A protein surface that mixes oily side chains with charges of both signs poses a double problem: a binder must cover the first without leaving the second unpaired and cut off from water. Such a surface, built of helices, strands and loops, was the site on an ABM domain-containing protein from Exophiala.

Target sequence: MPIPVLVTVYPESDKVSRVEELVKWVTEEVRKNEPAVSDYRSYEGRGDEPEHTVFMIFFHIENEEELHKRKSLPHHQHIAKVTDEEQLMRRPLKYVVLNGLTQWSR

Starting nanobody: QVQLQESGGGLVQAGGSLRLSCAASAAISGYYYGGWYRQAPGKERAAAAAAWGSGKTWAADSVKGRFTISRDNAKNTVYLQMNSLKPEDTAVYYCAAGDSMFGPPDYWGQGTQVTVSS

A model of the two together, with the target as the first chain:
Amino acid sequence: MPIPVLVTVYPESDKVSRVEELVKWVTEEVRKNEPAVSDYRSYEGRGDEPEHTVFMIFFHIENEEELHKRKSLPHHQHIAKVTDEEQLMRRPLKYVVLNGLTQWSR
Amino acid sequence: QVQLQESGGGLVQAGGSLRLSCAASAAISGYYYGGWYRQAPGKERAAAAAAWGSGKTWAADSVKGRFTISRDNAKNTVYLQMNSLKPEDTAVYYCAAGDSMFGPPDYWGQGTQVTVSS
């Protein structure tokens, strides 16, 4: 059964636009190169101050092995390199493996 | 494969200091961290401090100004200097390392207990 995962990205206040650009870029790379990933969506969360801005990325992945394996893929290695070199993050990413609780839809 | 070993934990009085060390069996190259997590009784493991390959560091708000992370790349070792310790800092401290920020840490140490008495 696919595993729901939430990733929270914490850009530096003066790097929000740059990080947004990278989130859009990596979204397309995931679509093209990660068949184990499904139901992928991303959101920008804004507060009253730029230092409160986050990006939240929600997806399903086939299993925990695929979650670990994806880190070695070229687009993930590229993002890791760029985010460090350009000092884009105010703190490390937070990864949460989710457990279903409730759902409904219209 | 990288193996991580923590040392430097123990019992300390409130207001005191400890220095934790995390020795790696191979170089932890310029990926996203070198870091320390902690798990207090009844709580989830949470990131306390991290150092990126570029030299950028981060500390959680609860320890900012009191904890300082540093790296000695020649020794493949990451340090956590913990000053002005409080009873709420009591936890098992884990060294962690990863080569990509797009996933959980790849390597974890066994943990070292830090106990702060009032």
């Amino acid at each position: 059964m696919p595993i729901p995962v939430l990733v929270t990205v914490y850009p530096e206040s003066d790097k929000v636009s740059r990080v947004e650009e990278l989130v859009k870029w990596v979204t397309e790379e995931v679509r093209k190169n990660e068949p184990a990933v499904s139901d992928y969506r991303s959101y920008e969360g804004r507060g009253d101050e730029p230092e409160h801005t986050v990006f939240m990325i929600f997806f399903h992945i086939e299993n925990e092995e695929e979650l670990h394996k994806r880190k070695s893929l070229p687009h993930h290695q590229h993002i890791a390199k760029v985010t460090d070199e350009e000092q884009l993050m105010r703190r490390p990413l937070k990864y949460v493996v989710l457990n279903g609780l409730t759902q409904w839809s219209r | 494969q990288v193996q991580l070993q923590e040392s430097g934990g123990g019992l300390v009085q409130a207001g005191g200091s400890l220095r934790l060390s995390c020795a790696a069996s191979a170089a932890i190259s310029g990926y996203y961290y070198g870091g320390w997590y902690r798990q207090a009784p009844g709580k989830e493991r949470a990131a306390a401090a991290a150092a990126w390959g570029s030299g950028k560091t981060w500390a959680a708000d609860s320890v900012k100004g009191r904890f300082t992370i540093s790296r000695d790349n020649a020794k493949n070792t990451v340090y956590l200097q913990m000053n002005s310790l409080k009873p709420e800092d009591t936890a098992v401290y884990y060294c962690a390392a990863g080569d990509s920020m797009f996933g959980p840490p790849d390597y974890w140490g066994q943990g070292t207990q830090v106990t702060v008495s009032s």

All structures were computed, and every change in binding was a model's judgement of the interface, never a measurement. Numbering runs sequentially along each chain, without an antibody scheme. Each mutant was made from the incumbent, the best design so far. Replaced residues belong to the nanobody, and their contact partners to the target.

The first mutant changed aspartate 99 to tyrosine, methionine 101 to arginine and glycine 103 to lysine, all in CDR3. Met101 had rested against the target's Thr83, Met89 and Leu93, while Asp99 grazed Gln77 and Gly103 grazed Lys71 and Tyr95. Carrying these replacements, the nanobody was probably a far weaker binder. No reliable pose emerged. Burying arginine's charge on a largely nonpolar patch may have been costly.

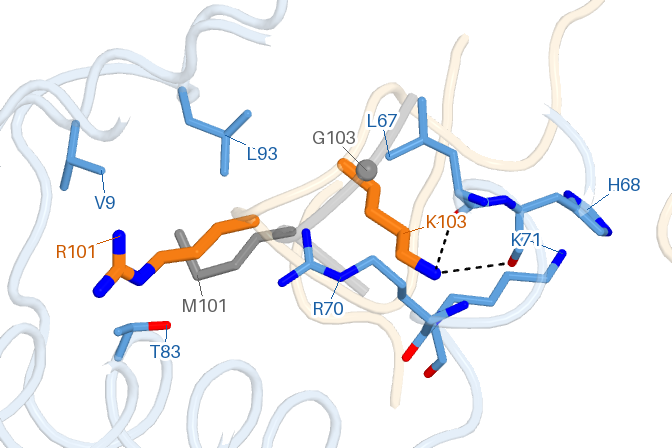
Methionine 101 to arginine and glycine 103 to lysine near the target's Lys71, Thr83 and Leu93, with old side chains gray, new ones orange and target residues blue. Only one of the repeated predictions is pictured each time, with dashes for its possible hydrogen bonds; a bond that most other predictions lack is treated as absent in the text.

Next came tryptophan 58 to aspartate and aspartate 106 to tryptophan. Trp58, in CDR2, had lain against the target's Arg91 and Pro92, and Asp106 had formed a salt bridge with Lys71. As a result, predicted affinity fell steeply. The model could not place the binder with confidence, perhaps because an aromatic face and a charge pair had gone together.

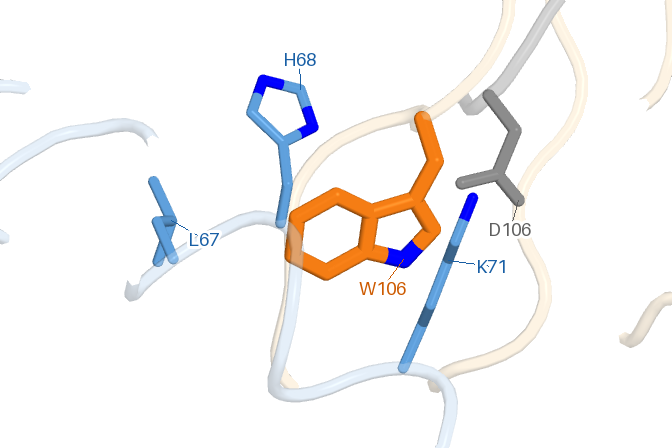
Aspartate 106 to tryptophan beside the target's Leu67, His68 and Lys71.

Tryptophan 58 to glutamate, again removing the ring from Arg91 and Pro92, was paired with glycine 103 to asparagine, at the fringe of the interface. The pair was predicted to be highly unfavorable for binding. The pose was again uncertain. An acid might seem a natural partner for arginine, but it offers no flat surface for proline.

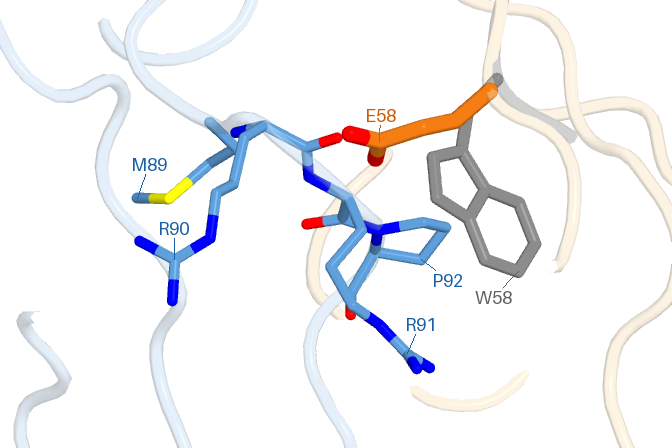
Tryptophan 58 to glutamate, laid onto the earlier pose, near the target's Arg91 and Pro92.

Another mutant combined tryptophan 52 to phenylalanine with tryptophan 58 to aspartate. Both CDR2 rings had met the target's Arg91 and Pro92, and Trp52 also reached Asp84. In the model, the change seemed to hurt badly. No dependable complex formed, plausibly because too little aromatic surface remained to cover that target loop.

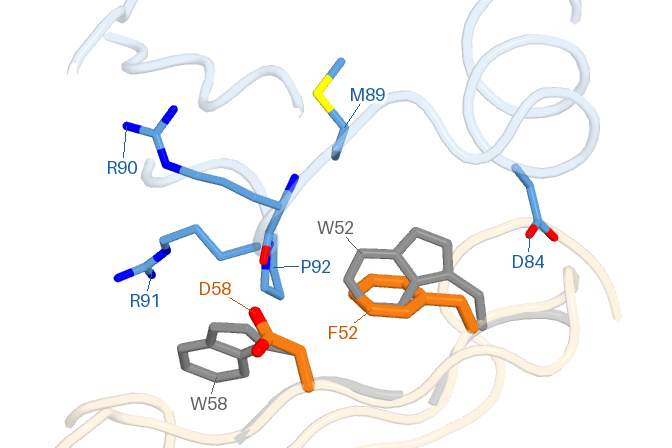
Tryptophan 52 to phenylalanine and tryptophan 58 to aspartate, laid onto the earlier pose, by the target's Asp84, Arg91 and Pro92.

Serine 54 to leucine was tried with glycine 103 to lysine. Unlike the peripheral Gly103, Ser54 had hydrogen-bonded to the target's Asp84 through both backbone and side chain. When binding was modelled, the result was a loss relative to the incumbent. The pose shifted, Leu54 found no lasting partner, and Lys103 only brushed the target. Leucine has no hydroxyl to offer a carboxylate, which may explain the slip.

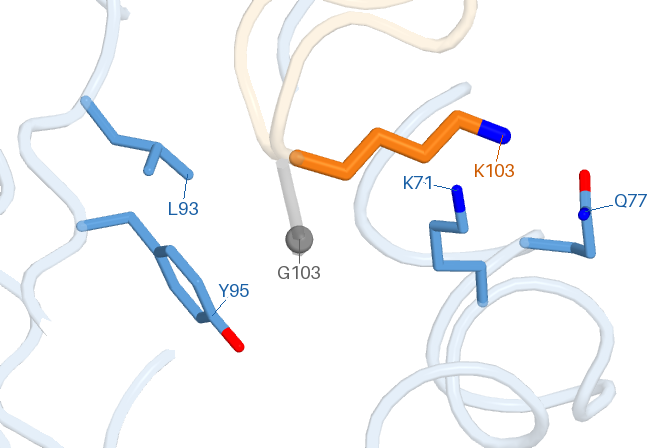
Glycine 103 to lysine near the target's Lys71, Gln77, Leu93 and Tyr95.

Glycine 53 to leucine came with phenylalanine 102 to tyrosine. The backbone of Gly53 had bonded to the target's Asp84, and Phe102 had sat against His76, Ile79 and Leu93. With these replacements, the nanobody probably bound about as well as the incumbent. Leu53 merely skimmed Asp84 and Tyr102 kept only Ile79. A new contact between the binder's Tyr31 and the target's Gln77 may have offset the losses.

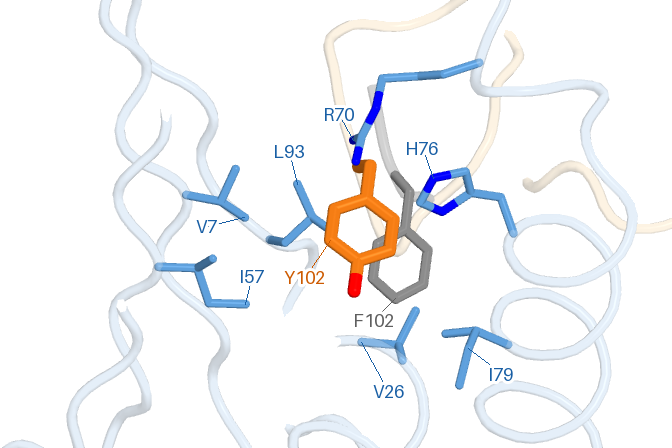
Phenylalanine 102 to tyrosine among the target's His76, Ile79 and Leu93.

The next mutant changed phenylalanine 102 to tryptophan and proline 104 to tryptophan. Phe102 had touched His76, Ile79 and Leu93, and the backbone of Pro104 had bonded to Lys71. Computed affinity increased, and this mutant became the incumbent. Trp102 reached into a pocket lined by the target's Val9, Val19, Leu22, Val23, Ile79, Met89 and Leu93, while Trp104 lay on Lys71, Leu93 and Tyr95. The added nonpolar burial presumably outweighed the loss of the binder's Asp106 salt bridge.

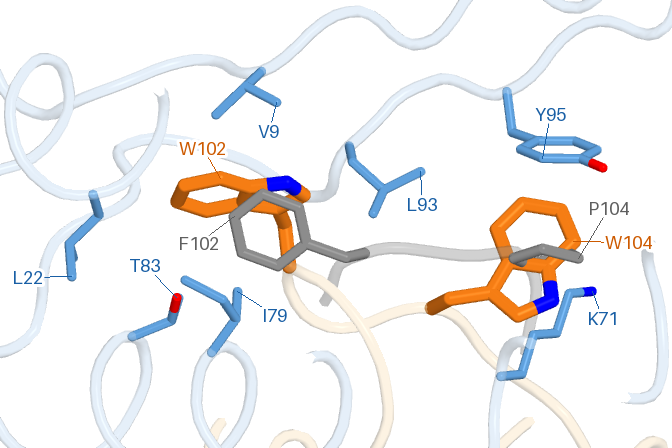
Phenylalanine 102 to tryptophan and proline 104 to tryptophan, with the old binder laid onto the new pose, among the target's Val9, Leu22, Ile79 and Tyr95.

Tyrosine 31 to leucine, aspartate 99 to glutamate and tryptophan 102 to phenylalanine followed. Tyr31, in CDR1, had contacted the target's Lys81 and Asp84, Asp99 had skirted Gln77 and Ala80, and Trp102 had occupied the pocket. The set was computed to be unfavorable for binding. Leu31 and Glu99 held no steady contacts, and Phe102 met only His76. The smaller ring apparently left the pocket empty, though the other replacements may have contributed.

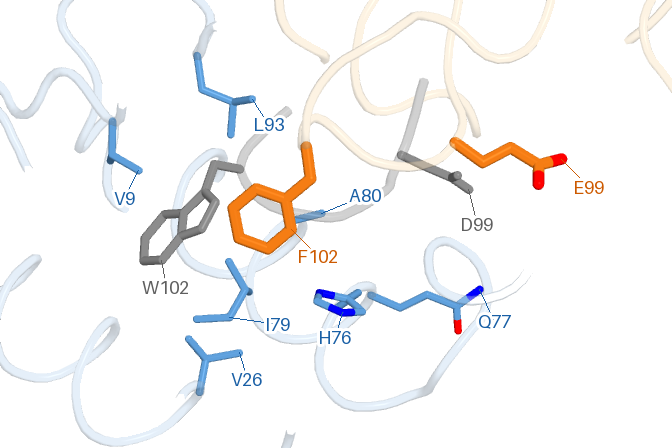
Tryptophan 102 to phenylalanine and aspartate 99 to glutamate near the target's Val9, His76, Gln77 and Ile79.

Lysine 56 to proline was combined with aspartate 99 to asparagine and serine 100 to glycine. Lys56 had paired with the target's Glu12, touched Gln87 and bonded to the backbone of Met89. Ser100 had bonded to the backbone of Lys71, whereas Asp99 was marginal. The change seemed to hurt predicted binding severely. The binder moved, Gly100 lost contact, and Pro56 and Asn99 made only glancing ones. Proline carries neither a charge nor a hydrogen-bond donor, so it probably could not stand in for lysine.

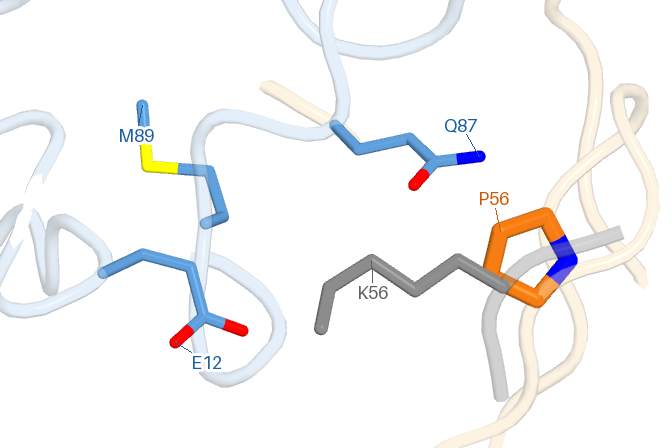
Lysine 56 to proline beside the target's Glu12, Gln87 and Met89.

Tyrosine 33 to leucine accompanied tryptophan 52 to phenylalanine. Tyr33 had no regular partner, while Trp52 spanned the target's Asp84, Arg91 and Pro92. Modelled binding showed a loss against the incumbent. Leu33 just reached Pro92, and Phe52 kept Arg91 and Pro92 but not Asp84. A single ring was perhaps too short to connect the target's helix and loop.

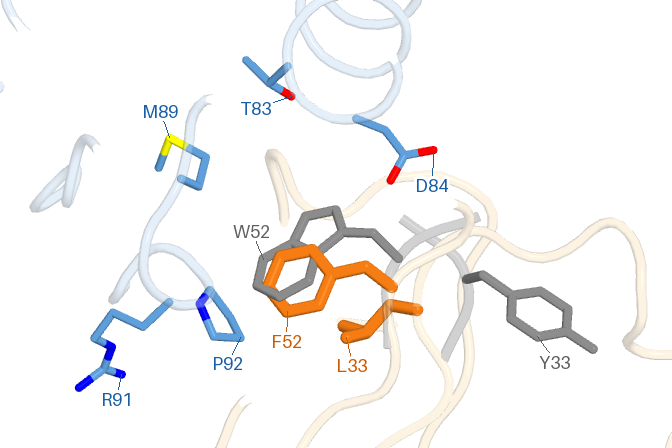
Tryptophan 52 to phenylalanine and tyrosine 33 to leucine near the target's Asp84, Arg91 and Pro92.

Then came alanine 50 to serine and serine 54 to proline. Ala50 had touched the target's Pro92, and Ser54 had hydrogen-bonded to Asp84 and leaned on Gln87. Carrying both, the nanobody was probably a much weaker binder. Ser50 kept its contact, but the pose shifted and the bonds from binder positions 53 and 54 to Asp84 vanished. Proline lacks both a hydroxyl and a backbone NH, which likely dismantled the carboxylate's cradle.

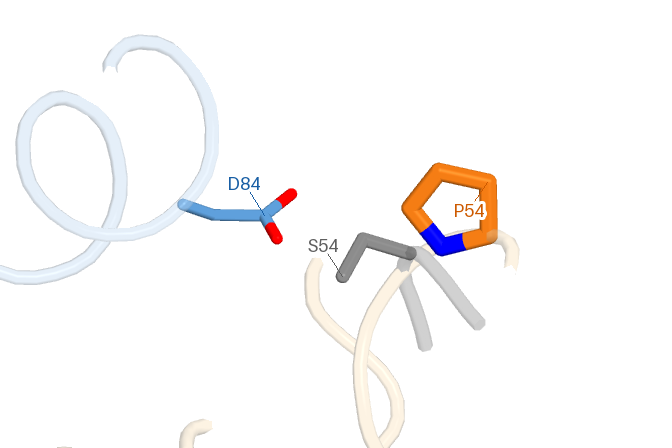
Serine 54 to proline at the target's Asp84, with the old binder laid onto the new pose.

Serine 54 to alanine and tryptophan 58 to tyrosine altered the residues facing Asp84 and the Arg91–Pro92 pair, respectively. As a result, predicted affinity decreased. Tyr58 kept both partners and hydrogen-bonded to Arg91, but Ala54 disengaged, the pose changed, and the binder's Trp52 lost its contacts with all three. Since alanine is simply serine without the hydroxyl, that group seemed the likelier loss.

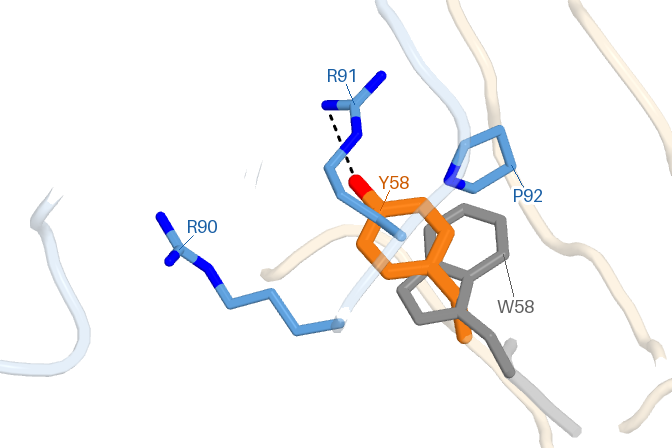
Tryptophan 58 to tyrosine against the target's Arg90, Arg91 and Pro92.

Tyrosine 32 to arginine, tyrosine 33 to leucine and tryptophan 58 to tyrosine were made together. Tyr32 had only grazed the target's Asp84 and Pro92, Tyr33 had no steady partner, and Trp58 covered Arg91 and Pro92. The trio was predicted to be favorable for binding, and all three were carried forward. Arg32 lay along Ala80 and Lys81 and formed a salt bridge with Asp84, Leu33 settled on Pro92, and Tyr58 preserved the aromatic cover. The new charge pair was a plausible contributor, although it was not tested alone.

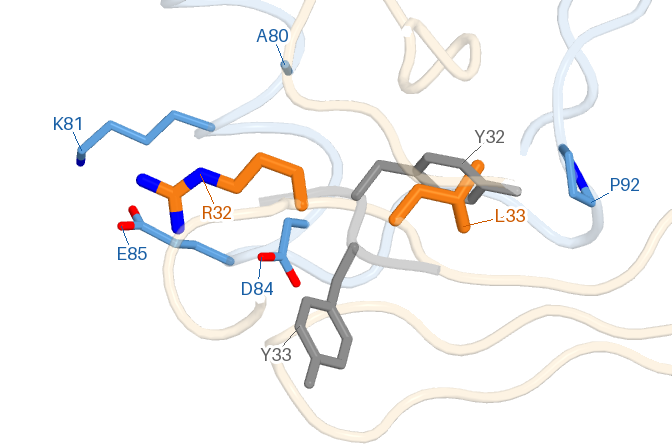
Tyrosine 32 to arginine and tyrosine 33 to leucine near the target's Lys81, Asp84, Glu85 and Pro92.

Tryptophan 52 to phenylalanine was then joined by tryptophan 104 to proline. Trp52 had been touching the target's Asp84, Met89, Arg91 and Pro92, and Trp104 its Leu93 and Tyr95. In the prediction, the change seemed to hurt. Pro104 regained its backbone bond to Lys71, but Phe52 let go of Asp84 and Met89, and the binder's Arg32 lost its salt bridge. The larger ring may have helped to organize the groups around Asp84.

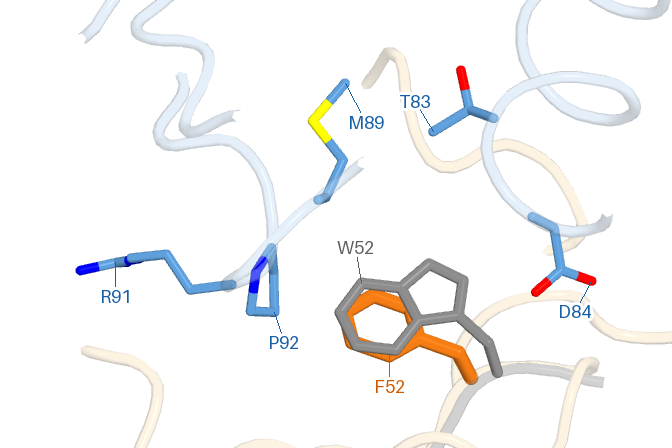
Tryptophan 52 to phenylalanine among the target's Asp84, Met89, Arg91 and Pro92.

Methionine 101 to glycine was likewise paired with tryptophan 104 to proline. Met101 had lain against the target's Arg70, Lys71 and His76, and Trp104 against Leu93 and Tyr95. The computed result was a gain, and this mutant became the incumbent. Gly101 kept a backbone bond to His76, Pro104 bonded to Lys71, and the binder's Trp102 added contact with Ile57 and a hydrogen bond to Thr83. Glycine may have let the loop seat its tryptophan better. The outcome also pointed to Phe52 as the previous mutant's liability.

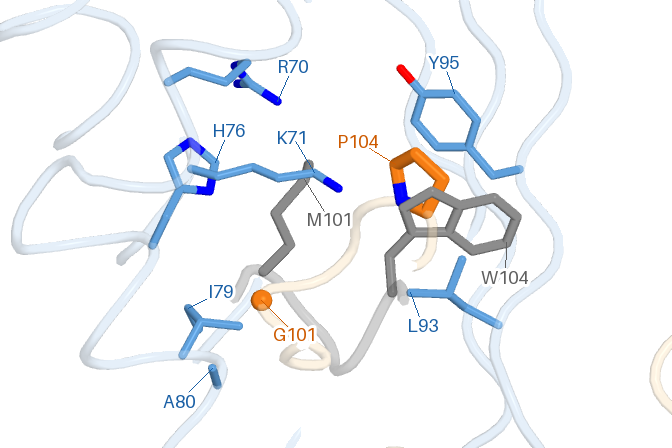
Methionine 101 to glycine and tryptophan 104 to proline near the target's Arg70, Lys71, His76 and Tyr95.

Serine 54 to glycine, tyrosine 58 to aspartate and glycine 101 to aspartate came next. These positions had engaged the target's Asp84, its Arg91 and Pro92, and its His76, respectively. So altered, the nanobody was probably a far weaker binder. No trustworthy pose was found. Losing the hydroxyl, losing the ring and putting a charge beside the pocket could each have contributed.

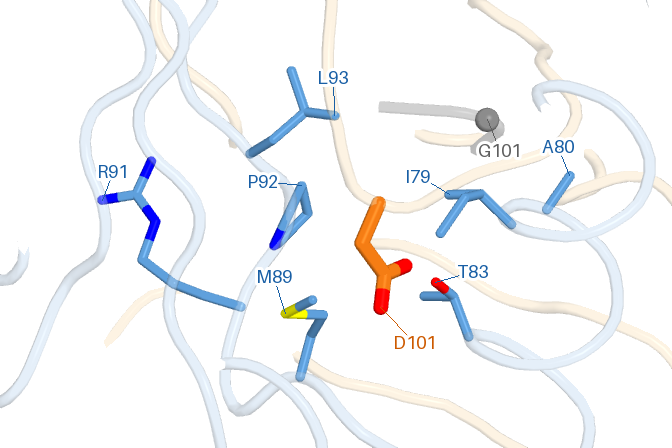
Glycine 101 to aspartate, laid onto the earlier pose, near the target's Ile79, Thr83, Met89 and Leu93.

Arginine 32 to tyrosine was tested with proline 105 to tryptophan. Arg32 had contacted the target's Ala80 and Lys81 and paired with Asp84, while Pro105 only brushed Lys71. Predicted affinity roughly held, and the incumbent stayed. Tyr32 gave up the salt bridge, but Trp105 came to rest on Pro92, so new packing may have paid for the lost charge pair.

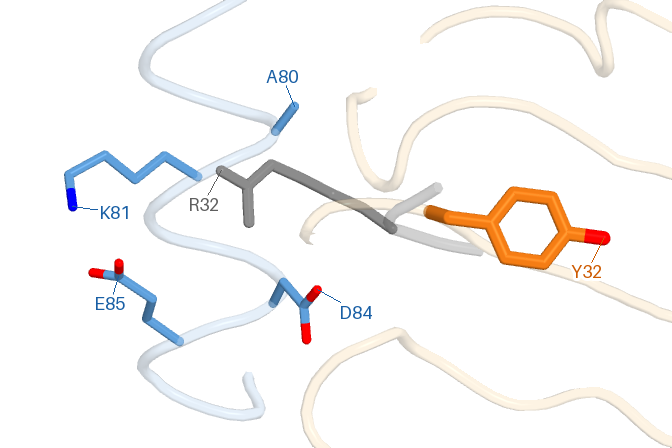
Arginine 32 to tyrosine beside the target's Ala80, Lys81, Asp84 and Glu85.

Glycine 34 to leucine and proline 105 to methionine changed a residue with no steady contact and one that skimmed the target's Lys71. The pair was computed to be favorable for binding, and both were kept. Neither new side chain gained a partner, though the binder's Ala50 now met Pro92. The contacts did not explain the gain, and an effect on loop shape was only a conjecture.

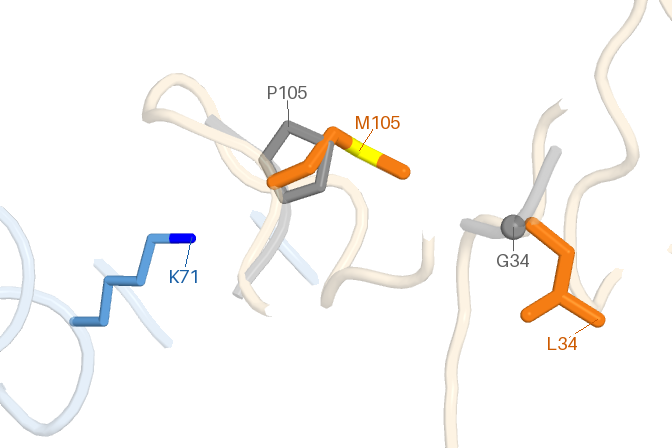
Proline 105 to methionine and glycine 34 to leucine, with the target's Lys71.

Arginine 32 to lysine was combined with tryptophan 52 to tyrosine. Arg32 had by now formed salt bridges with the target's Asp84 and Glu85, and Trp52 lay against Asp84, Arg91 and Pro92. The change seemed to hurt modelled binding. Both new residues touched the target only lightly. Lysine kept the charge but lacked arginine's broad array of donors, and tyrosine, like phenylalanine, was perhaps too small.

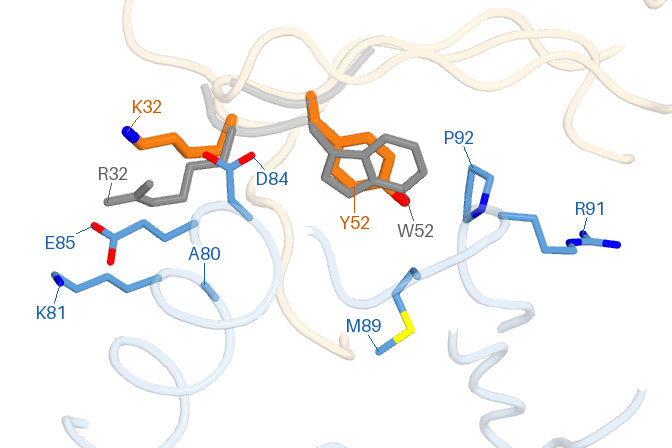
Tryptophan 52 to tyrosine and arginine 32 to lysine near the target's Asp84, Glu85, Arg91 and Pro92.

The best design was therefore the incumbent that had acquired Leu34 and Met105. It also differed from the start in Arg32, Leu33, Tyr58, Gly101 and Trp102, and it was predicted to bind far better, with a confidently modelled interface.

Final nanobody: QVQLQESGGGLVQAGGSLRLSCAASAAISGYRLLGWYRQAPGKERAAAAAAWGSGKTYAADSVKGRFTISRDNAKNTVYLQMNSLKPEDTAVYYCAAGDSGWGPMDYWGQGTQVTVSS

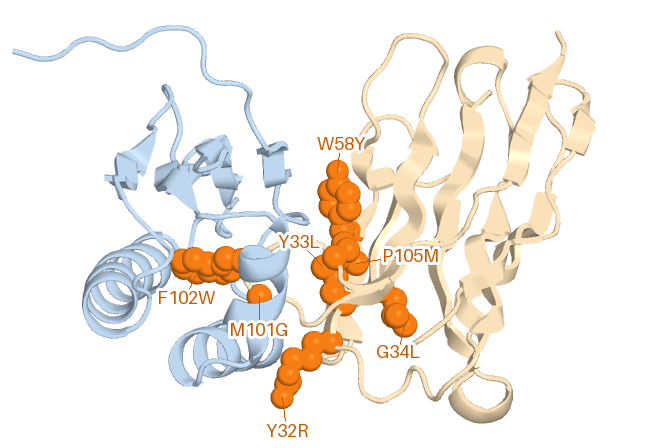
The whole final complex, with the target pale blue, the binder pale orange and side chains that differ from the start as orange spheres.

The predictions favored a binder that filled one pocket and secured its rim. Tryptophan at binder position 102 suited the cavity formed by the target's Val9, Val19, Leu22, Val23, Ile57, Ile79 and Met89, with a hydrogen bond to Thr83. The target's Asp84 called for donors, supplied by the Gly53 backbone and Ser54. Arginine at 32 paired with Asp84 and Glu85, though one mutant held level without it. The target's Arg91 and Pro92 called for aromatic cover, with tryptophan at 52 and tyrosine or tryptophan at 58. At the edges, the binder's Lys56 answered Glu12, its Glu44 answered Lys94, and its Asp106 and Pro104 backbone held Lys71.

The predictions disfavored mutants with an acid at 58, a smaller ring at 52, anything tried in place of serine at 54, proline at 56, a charge at 101, or a return to phenylalanine at 102. Because replacements always came in groups, the patterns that recurred, at 52, 54 and 58, were the firmest of these warnings.